The starting design is a 78-residue helical minibinder set against acyl carrier protein from Mycobacteriaceae. All structures and binding outcomes here are computed predictions, with nothing measured at the bench.

Target sequence: MTSFPAVSQAVLSILRDDLNVDVTRVTPDARLVDDVGMDSVAFAVGMVAIEERLGVSLSEEELLTCETVGELQAAIAAKSTDE

Starting design: GDDRSMFRRMLRMLKEFVRALKRIKRNSDNPGEEIEEVYEEFMEEVEDMDDKDAEELMDAFEEVYDQFMDKIKKDDDQ

Predicted structure:
């Protein structure tokens, strides 16, 4: 059921509300740079939004190893289950 | 370092800038003036970088600055 999960509403809301991304075509396979069109400003704004909205702190290295929206979502989920 | 190391540094500086501006917007009685001061401080740190990397980072700082100044003006008008 969750081996290839849909994009979470938390991630979609950050893309839509904080980054002004058109999320109607965003899938887990969407590439952050090539498909979503994120640039360095979008990455920085998004990282801060993730910290503020979700309480998750990703390092720059962790973010830059994520190629797709699904990989970003998985990284956030892994950090969210840490205490 | 290599290009990834420099890009990671740029991203970290942009993130720190975004955090500072959000804190000012949330906490300051005079956010426009304080954001301008922080913007100038970050731009001074960029002056020591290679010309090409410095230009790219300065453009990114300006974009973030403009976004926050627009948010502040809309909040004041509301």
């Amino acid at each position: 059921m969750t081996s290839f999960p849909a994009v979470s509403q938390a991630v979609l809301s950050i893309l839509r509300d904080d980054l002004n991304v058109d999320v109607t075509r965003v899938t887990p396979d969407a590439r952050l740079v090539d498909d979503v069109g994120m640039d360095s400003v979008a990455f920085a704004v998004g990282m801060v939004a993730i910290e503020e909205r979700l309480g998750v702190s990703l390092s720059e290295e962790e973010l830059l190893t994520c190629e797709t929206v699904g990989e970003l979502q998985a990284a956030i989920a892994a950090k969210s289950t840490d205490e | 370092g290599d290009d990834r190391s420099m890009f990671r540094r740029m991203l970290r500086m942009l993130k720190e800038f975004v955090r500072a501006l959000k804190r000012i917007k949330r906490n300051s009685d005079n956010p426009g003036e304080e954001i301008e001061e922080v913007y100038e401080e970050f731009m001074e740190e960029v002056e020591d970088m290679d010309d090409k990397d410095a230009e790219e980072l300065m453009d990114a700082f300006e974009e973030v600055y403009d976004q926050f100044m627009d948010k502040i003006k809309k909040d004041d008008d509301q």

The binder's first helix lies along a target surface with a greasy centre (Val41, Phe43, Ala44, Val45, Met47, Val48) and an acidic rim (Glu51, Glu52, Glu60, Glu61). Binder Leu11 and Val18 meet the centre, while Lys15, Arg19, Lys22 and Arg26 form salt bridges at the rim. The binder's third helix rests against target Val41. Every swap is made in the binder, on the current lead.

## Candidate 1

Tyrosine goes in place of Phe7, arginine in place of Lys15 and asparagine in place of Ala60. Phe7 touches target Ser40 and Leu64, Lys15 reaches over target Met47 and Val48 to Glu51 and Glu60, and Ala60 grazes target Ser40 and Val41.

These swaps strengthen predicted binding, and all carry forward into the current lead. Tyr7 adds a hydrogen bond to target Ser40, and Asn60 settles against target Val41. Arg15 keeps the salt bridges and adds hydrogen bonds to target Ser57 and the Leu58 backbone. Its broad guanidinium group probably suits this cluster of oxygens, though the credit cannot be divided among the swaps.

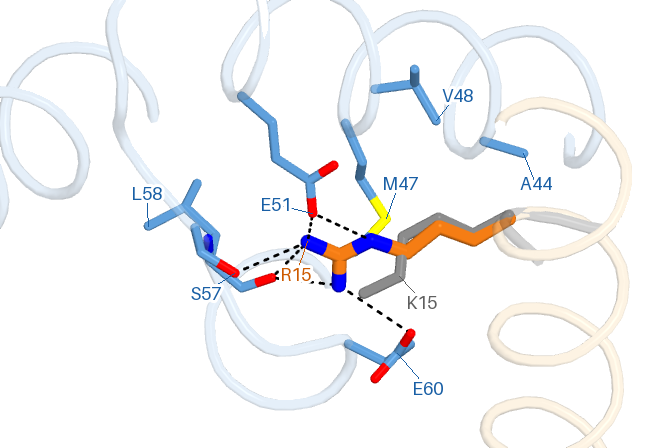
Arginine in place of Lys15 near target Glu51, Ser57, Leu58 and Glu60, with the old side chain gray, the new one orange and target residues blue. In every panel, a dashed line is a polar contact in that particular model; only those that persist from model to model count as bonds in the text.

## Candidate 2

Leucine goes in place of Glu63, glycine in place of Val64 and histidine in place of Gln67. Glu63 and Val64 lean on target Val41, which Gln67 only brushes, and Glu63 sits near the like-charged target Asp39.

Against the current lead, this candidate likely loses on binding by a wide margin. His67 finds target Asn20, but positions 63 and 64 largely let go of Val41, and binder Leu11 loses target Phe43, Ala44 and Met47. Glycine, lacking a side chain and poor in helices, may undermine the third helix's support.

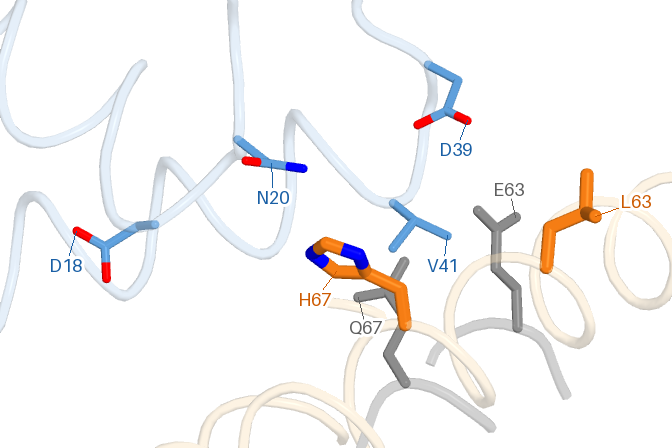
Histidine in place of Gln67 and leucine in place of Glu63, near target Asn20, Asp39 and Val41.

## Candidate 3

Tyrosine goes in place of Arg15, asparagine in place of Lys22 and methionine in place of Val64. Arg15 and Lys22 pair with target glutamates, and Val64 touches target Val41.

The computed call is that binding is down. Met64 keeps its contact and Tyr15 hydrogen-bonds to target Glu51, but the salt bridges from positions 15 and 22 disappear, as does binder Arg19's. Neutral groups probably serve the acidic rim less well at position 15, and Asn22 is too short to reach much.

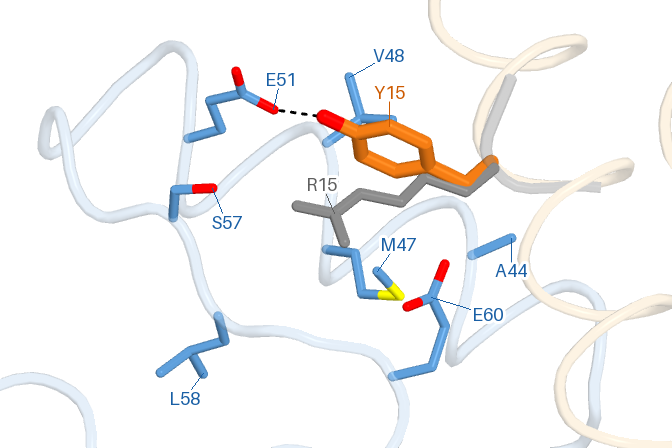
Tyrosine in place of Arg15, near target Met47, Val48 and Glu51.

## Candidate 4

Asparagine goes in place of both Arg8 and Glu63, and tyrosine in place of Leu11. Arg8 pairs with target Glu61, Glu63 touches target Val41, and Leu11 nestles among target Phe43, Ala44, Met47, Glu60 and Leu64.

When modeled, the complex is strongly destabilized. Asn8 loses the salt bridge, while Asn63 keeps Val41. Tyr11 gives up Phe43, Ala44 and Met47, suggesting that its rigid ring fits this hollow poorly.

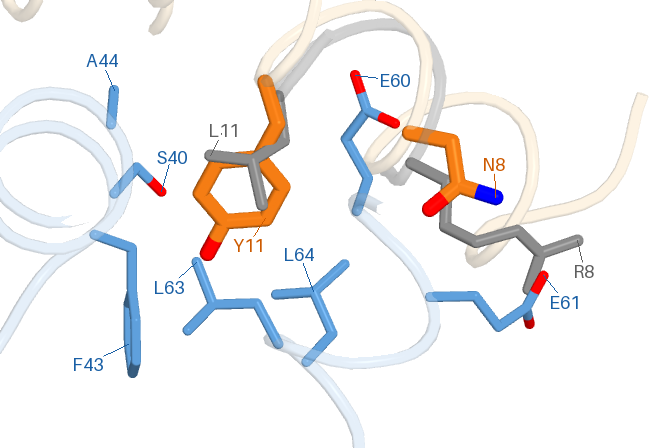
Tyrosine in place of Leu11 and asparagine in place of Arg8, near target Phe43, Ala44, Glu60 and Glu61.

## Candidate 5

Lysine goes in place of Leu11, glutamate in place of Arg15 and methionine in place of Glu63. The old residues meet the target's hollow, its Glu51 and Glu60, and its Val41, respectively.

The swaps render the binder less sticky in the prediction. Met63 holds Val41, but Lys11 only skims target Leu63, Glu15 forms no salt bridge, and binder Tyr7 comes away. A charge in the greasy hollow and an acid facing acids are both plausible costs.

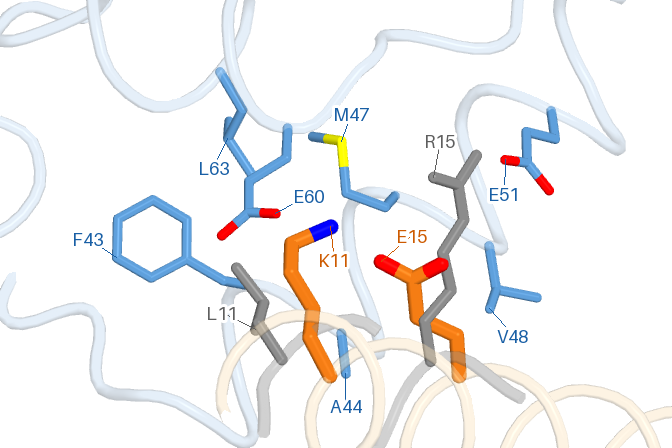
Glutamate in place of Arg15 and lysine in place of Leu11, near target Met47, Glu51, Glu60 and Leu63.

## Candidate 6

Threonine goes in place of both Tyr7 and Arg8, and asparagine in place of Arg15. These residues bond to target Ser40, Glu61 and the Glu51/Glu60 pair, respectively.

In this variant, predicted recognition of the target is poorer. Thr7 grazes target Leu64, Thr8 touches target Glu60, and Asn15 reaches only target Ala44. The shorter side chains apparently cannot span the gap to the old polar partners.

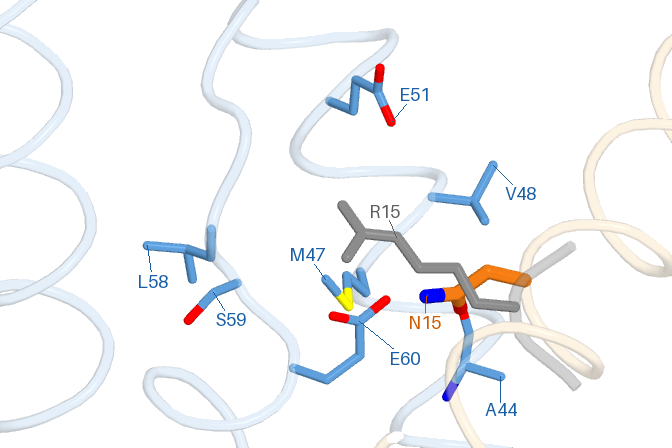
Asparagine in place of Arg15, near target Ala44, Glu51 and Glu60.

## Candidate 7

Isoleucine goes in place of Arg8, lysine in place of Arg12 and tyrosine in place of Lys22. Arg8 pairs with target Glu61, Arg12 touches target Glu60, and Lys22 crosses target Val48 to Glu52.

The expected effect is stronger binding, and this candidate becomes the current lead with all its swaps. Tyr22 spreads over target Val45, Val48, Ala49 and Glu52 and hydrogen-bonds to target Asp18. Lys12 gains a salt bridge to Glu60, while Ile8 makes little contact. The ring's coverage and the new charge pair probably outweigh the salt bridges given up.

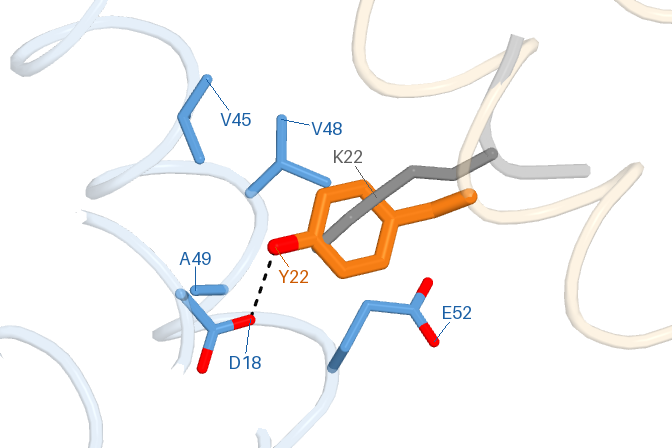
Tyrosine in place of Lys22, near target Asp18, Val45, Val48, Ala49 and Glu52.

## Candidate 8

Tyrosine goes in place of Arg4, and leucine in place of both Phe61 and Gln67. Arg4 brushes target Glu61, Leu64 and Thr65, Gln67 brushes target Val41 and Val45, and Phe61 has no lasting contact.

Against the current lead, this likely ties on binding, so the lead stays. Tyr4 meets target Glu61 and Leu67 meets target Val45, but these contacts seem too peripheral to matter.

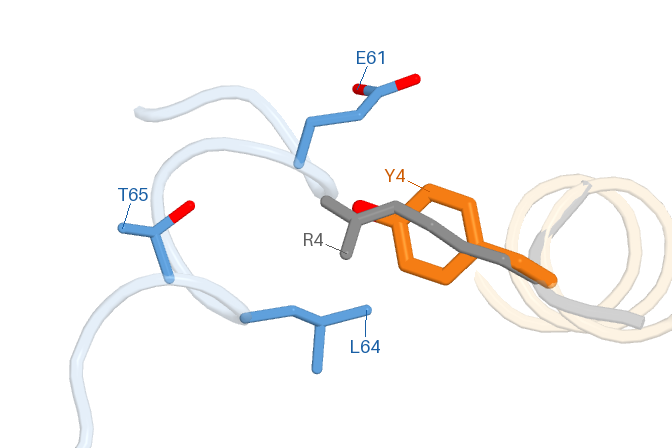
Tyrosine in place of Arg4, near target Glu61, Leu64 and Thr65.

## Candidate 9

Alanine goes in place of Val18, isoleucine in place of Val64 and leucine in place of Gln67. Val18 covers target Ala44, Val45 and Val48, Val64 touches target Val41, and Gln67 lies at the edge.

The call here is that predicted binding is about flat. Ala18 retains Val45 and Val48, and both Ile64 and Leu67 reach Val45. Either alanine suffices or the added bulk nearby compensates.

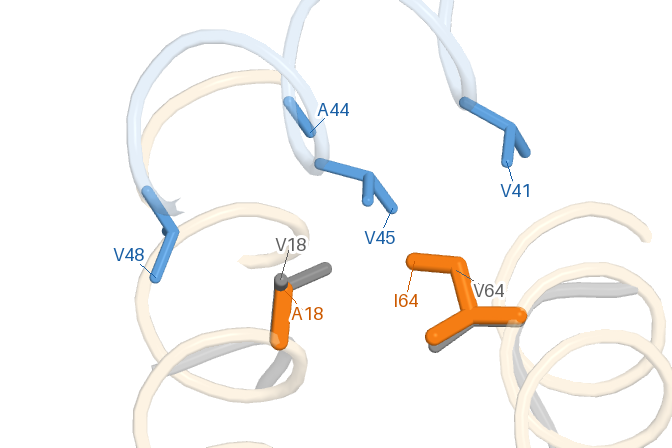
Alanine in place of Val18 and isoleucine in place of Val64, near target Val41, Ala44, Val45 and Val48.

## Candidate 10

Leucine goes in place of both Met10 and Gln67, and alanine in place of Glu44. Met10 skims target Ser40, Gln67 skims target Val41 and Val45, and binder Glu44 is clear of the interface.

The modeled complex is essentially unaffected. Leu10 and the binder's new Ala44 make no lasting target contact, and Leu67 again reaches Val45 with no evident benefit.

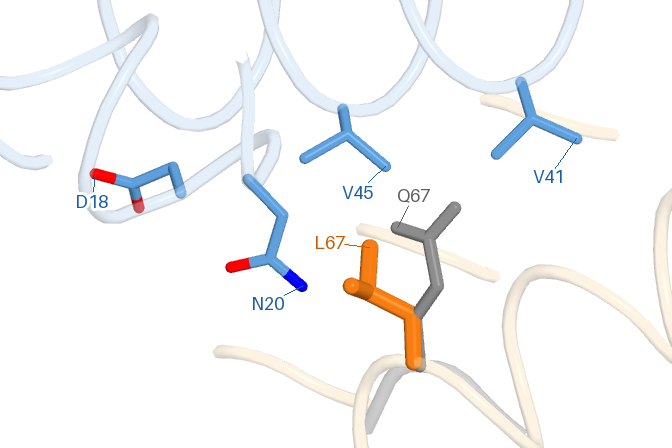
Leucine in place of Gln67, near target Val41 and Val45.

## Candidate 11

Methionine goes in place of Leu11, glutamate in place of Arg15 and tyrosine in place of Glu63. Leu11 fills the target's hollow, Arg15 bridges its Glu51 and Glu60, and Glu63 touches its Val41.

The binder is predicted to be far less sticky. Tyr63 keeps Val41, but Met11 touches only target Phe43 and Glu60, and Glu15 sits close to that same acid. Charge repulsion probably compounds a looser central fit.

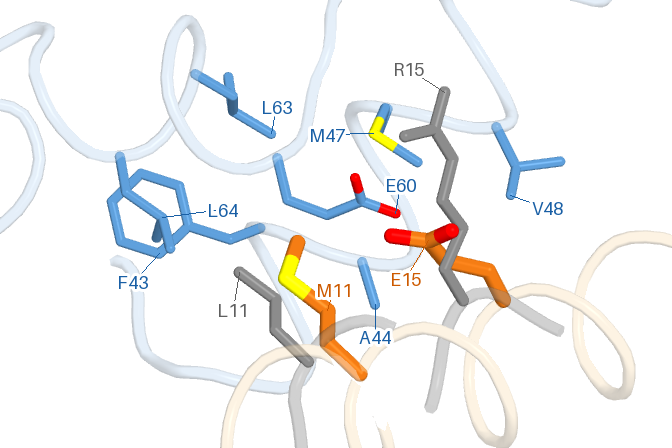
Glutamate in place of Arg15 and methionine in place of Leu11, near target Phe43, Met47 and Glu60.

## Candidate 12

Tyrosine goes in place of Met10, leucine in place of Val64 and arginine in place of Lys71. The old residues graze target Ser40, touch target Val41 and hydrogen-bond to the target's Asp18 backbone, respectively.

Computed recognition remains intact, without a clear gain. Each replacement repeats its predecessor's contact, which may explain the tie.

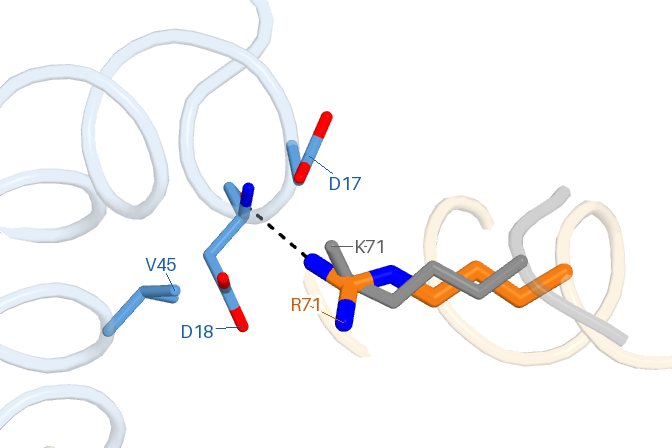
Arginine in place of Lys71, near target Asp17 and Asp18.

## Candidate 13

Glutamine goes in place of Arg4, histidine in place of Leu14 and alanine in place of Arg15. Arg4 is marginal, Leu14 covers target Ser40, Val41 and Ala44, and Arg15 bonds to the acidic rim.

These swaps greatly weaken predicted binding. Gln4 is out of contact, His14 keeps only Ala44, and Ala15 loses every polar link. Binder Tyr7 and Leu11 also leave target Ser40, suggesting that this stretch of helix comes unseated.

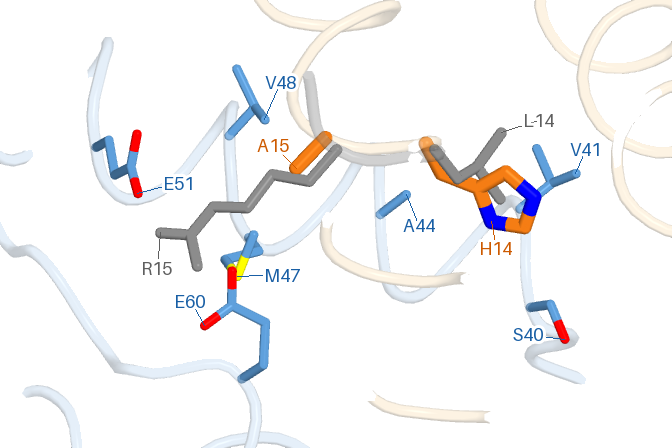
Alanine in place of Arg15 and histidine in place of Leu14, near target Ser40, Ala44, Glu51 and Glu60.

## Candidate 14

Valine goes in place of Ile8, alanine in place of Leu11 and tyrosine in place of Arg19. Ile8 hardly reaches the target, Leu11 occupies its hollow, and Arg19 crosses its Val48 to Glu51.

Against the current lead, this likely loses heavily on binding. Val8 meets target Glu61, Ala11 retains only target Glu60, and Tyr19 keeps Val48 without the salt bridge. An underfilled hollow and a lost charge pair are the probable causes, even with Arg15 present.

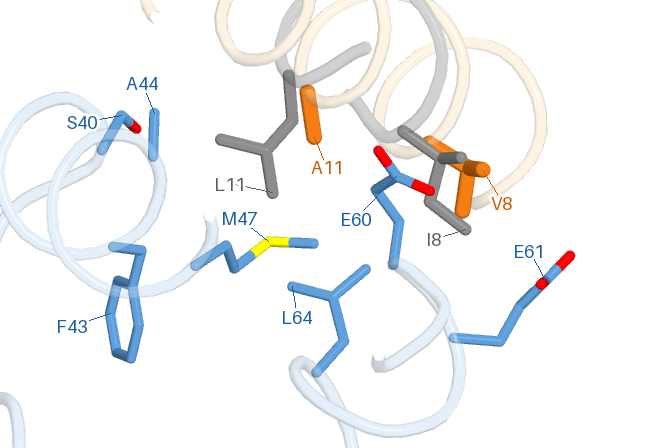
Alanine in place of Leu11 and valine in place of Ile8, near target Ala44, Met47, Glu60 and Glu61.

## Candidate 15

Tyrosine goes in place of Arg4, glutamine in place of Leu11 and histidine in place of Lys12. Arg4 skims the target's edge, Leu11 sits in its hollow, and Lys12 pairs with its Glu60.

The computed call is that binding is down. Tyr4 and His12 have no lasting contact, and Gln11 only brushes the hollow. An amide is probably a poor substitute for leucine's hydrocarbon, and the lost salt bridge may add to the cost.

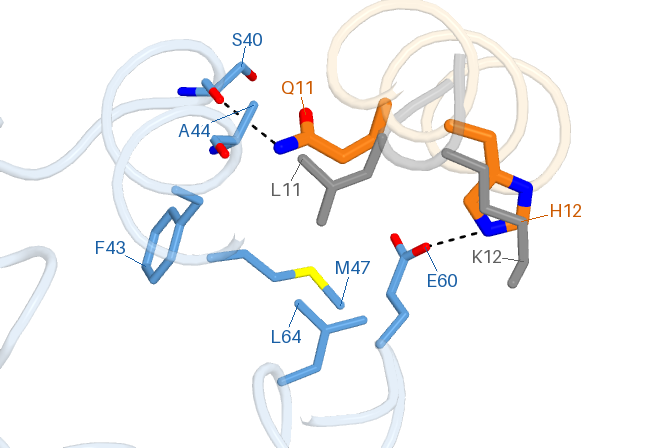
Glutamine in place of Leu11 and histidine in place of Lys12, near target Ser40, Ala44 and Glu60.

## Candidate 16

Asparagine goes in place of Arg26, leucine in place of Glu63 and arginine in place of Lys71. Arg26 pairs with target Glu52, Glu63 touches target Val41 near Asp39, and Lys71 bonds to the target's Asp18 backbone.

When modeled, the complex is about as stable as before. Asn26 hydrogen-bonds to Glu52, Arg71 keeps the backbone bond, and Leu63 keeps Val41 without the charge clash. Leucine is thus tolerated here, which points suspicion for candidate 2 toward Gly64 or His67.

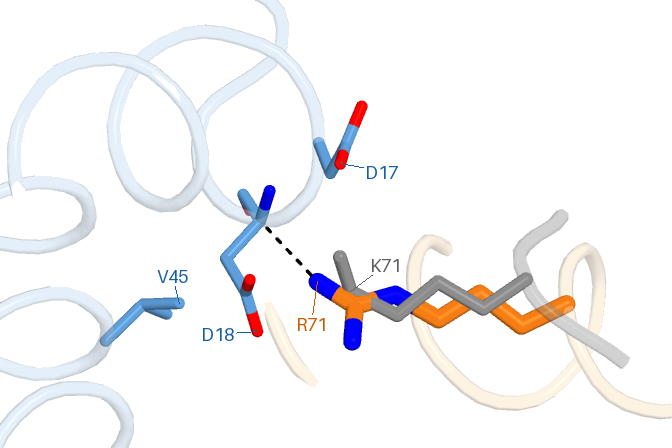
Arginine in place of Lys71, beside target Asp17, Asp18 and Val45.

## Candidate 17

Lysine goes in place of Arg4, tyrosine in place of Arg15 and glycine in place of Val18. Arg4 is peripheral, Arg15 bridges target Glu51 and Glu60, and Val18 covers target Ala44, Val45 and Val48.

The swaps leave the binder much less sticky in the model. Lys4 makes no contact, Tyr15 again trades salt bridges for a hydrogen bond to Glu51, and Gly18 scarcely reaches Val48. Binder Tyr22 and Arg26 lose polar bonds too, perhaps because glycine loosens the helix.

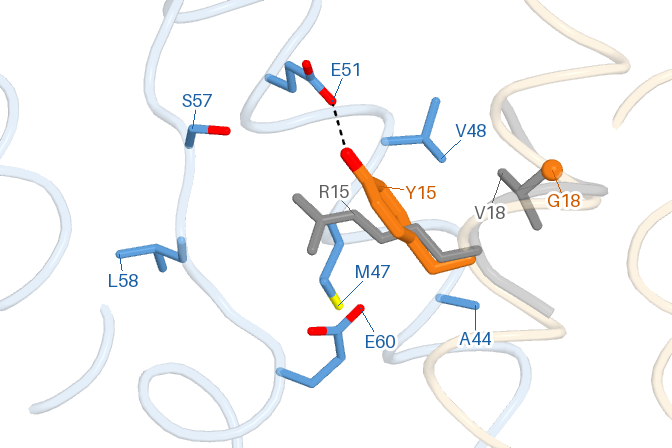
Tyrosine in place of Arg15 and glycine in place of Val18, near target Val45, Val48, Glu51 and Glu60.

## Candidate 18

Arginine goes in place of Leu11, glutamate in place of Lys12 and serine in place of Arg15. Leu11 fills the target's hollow, and both basic residues pair with its Glu60.

In this variant, predicted recognition is poorer. Arg11 bonds to target Ser40 and Glu60, and Ser15 to Glu60, but Glu12 and binder Tyr7 lose contact. The new polar bonds apparently cannot replace leucine's fit and Arg15's network.

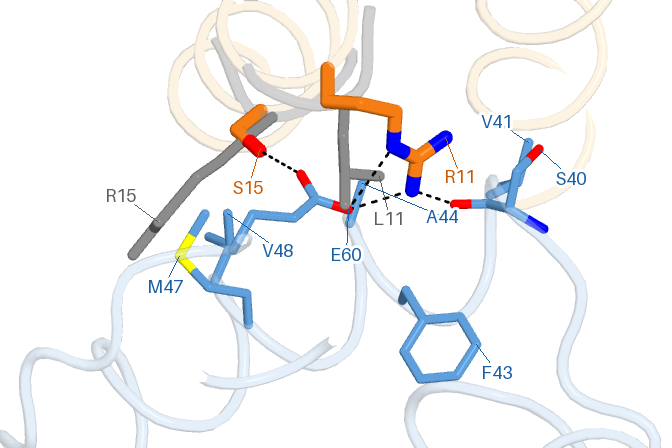
Arginine in place of Leu11 and serine in place of Arg15, near target Ser40, Met47 and Glu60.

## What the target wants

The best design overall is candidate 7, which has a confidently predicted interface and carries Tyr7, Ile8, Lys12, Arg15, Tyr22 and Asn60 as its changes from the start.

Final design: GDDRSMYIRMLKMLREFVRALYRIKRNSDNPGEEIEEVYEEFMEEVEDMDDKDAEELMDNFEEVYDQFMDKIKKDDDQ

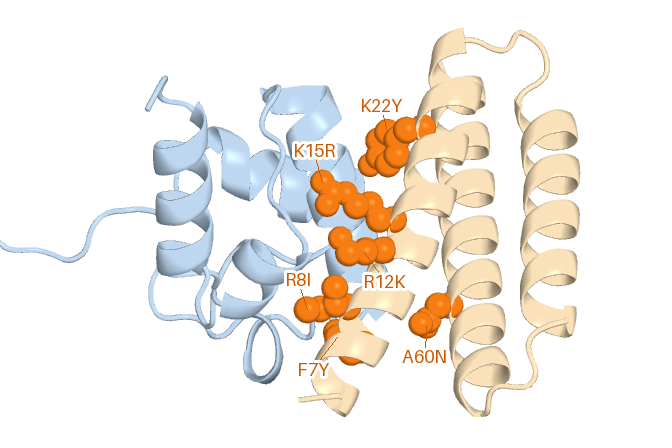
The final complex, with the target pale blue, the binder pale orange and side chains that differ from the start as orange spheres.

The predictions favor a first helix that lays hydrocarbon on the target's centre and positive charge along its rim. Binder Leu11 and Arg15 appear to carry the interface, since every candidate replacing either fares worse, although always with other swaps present. Around them, the models favor leucine at 14, a small hydrophobic side chain at 18, and basic residues at 12 and 19 for target Glu60 and Glu51. Tyrosines at 7 and 22 combine surface coverage with hydrogen bonds to target Ser40 and Asp18.

On the third helix, valine, isoleucine or leucine at 64 suits target Val41. Binder positions 4, 10, 26, 63, 67 and 71 tolerate some change without a predicted gain. The predictions disfavor glycine at 18 or 64, polar, aromatic or undersized residues at 11, and acids at 12 or 15 facing the target's glutamates.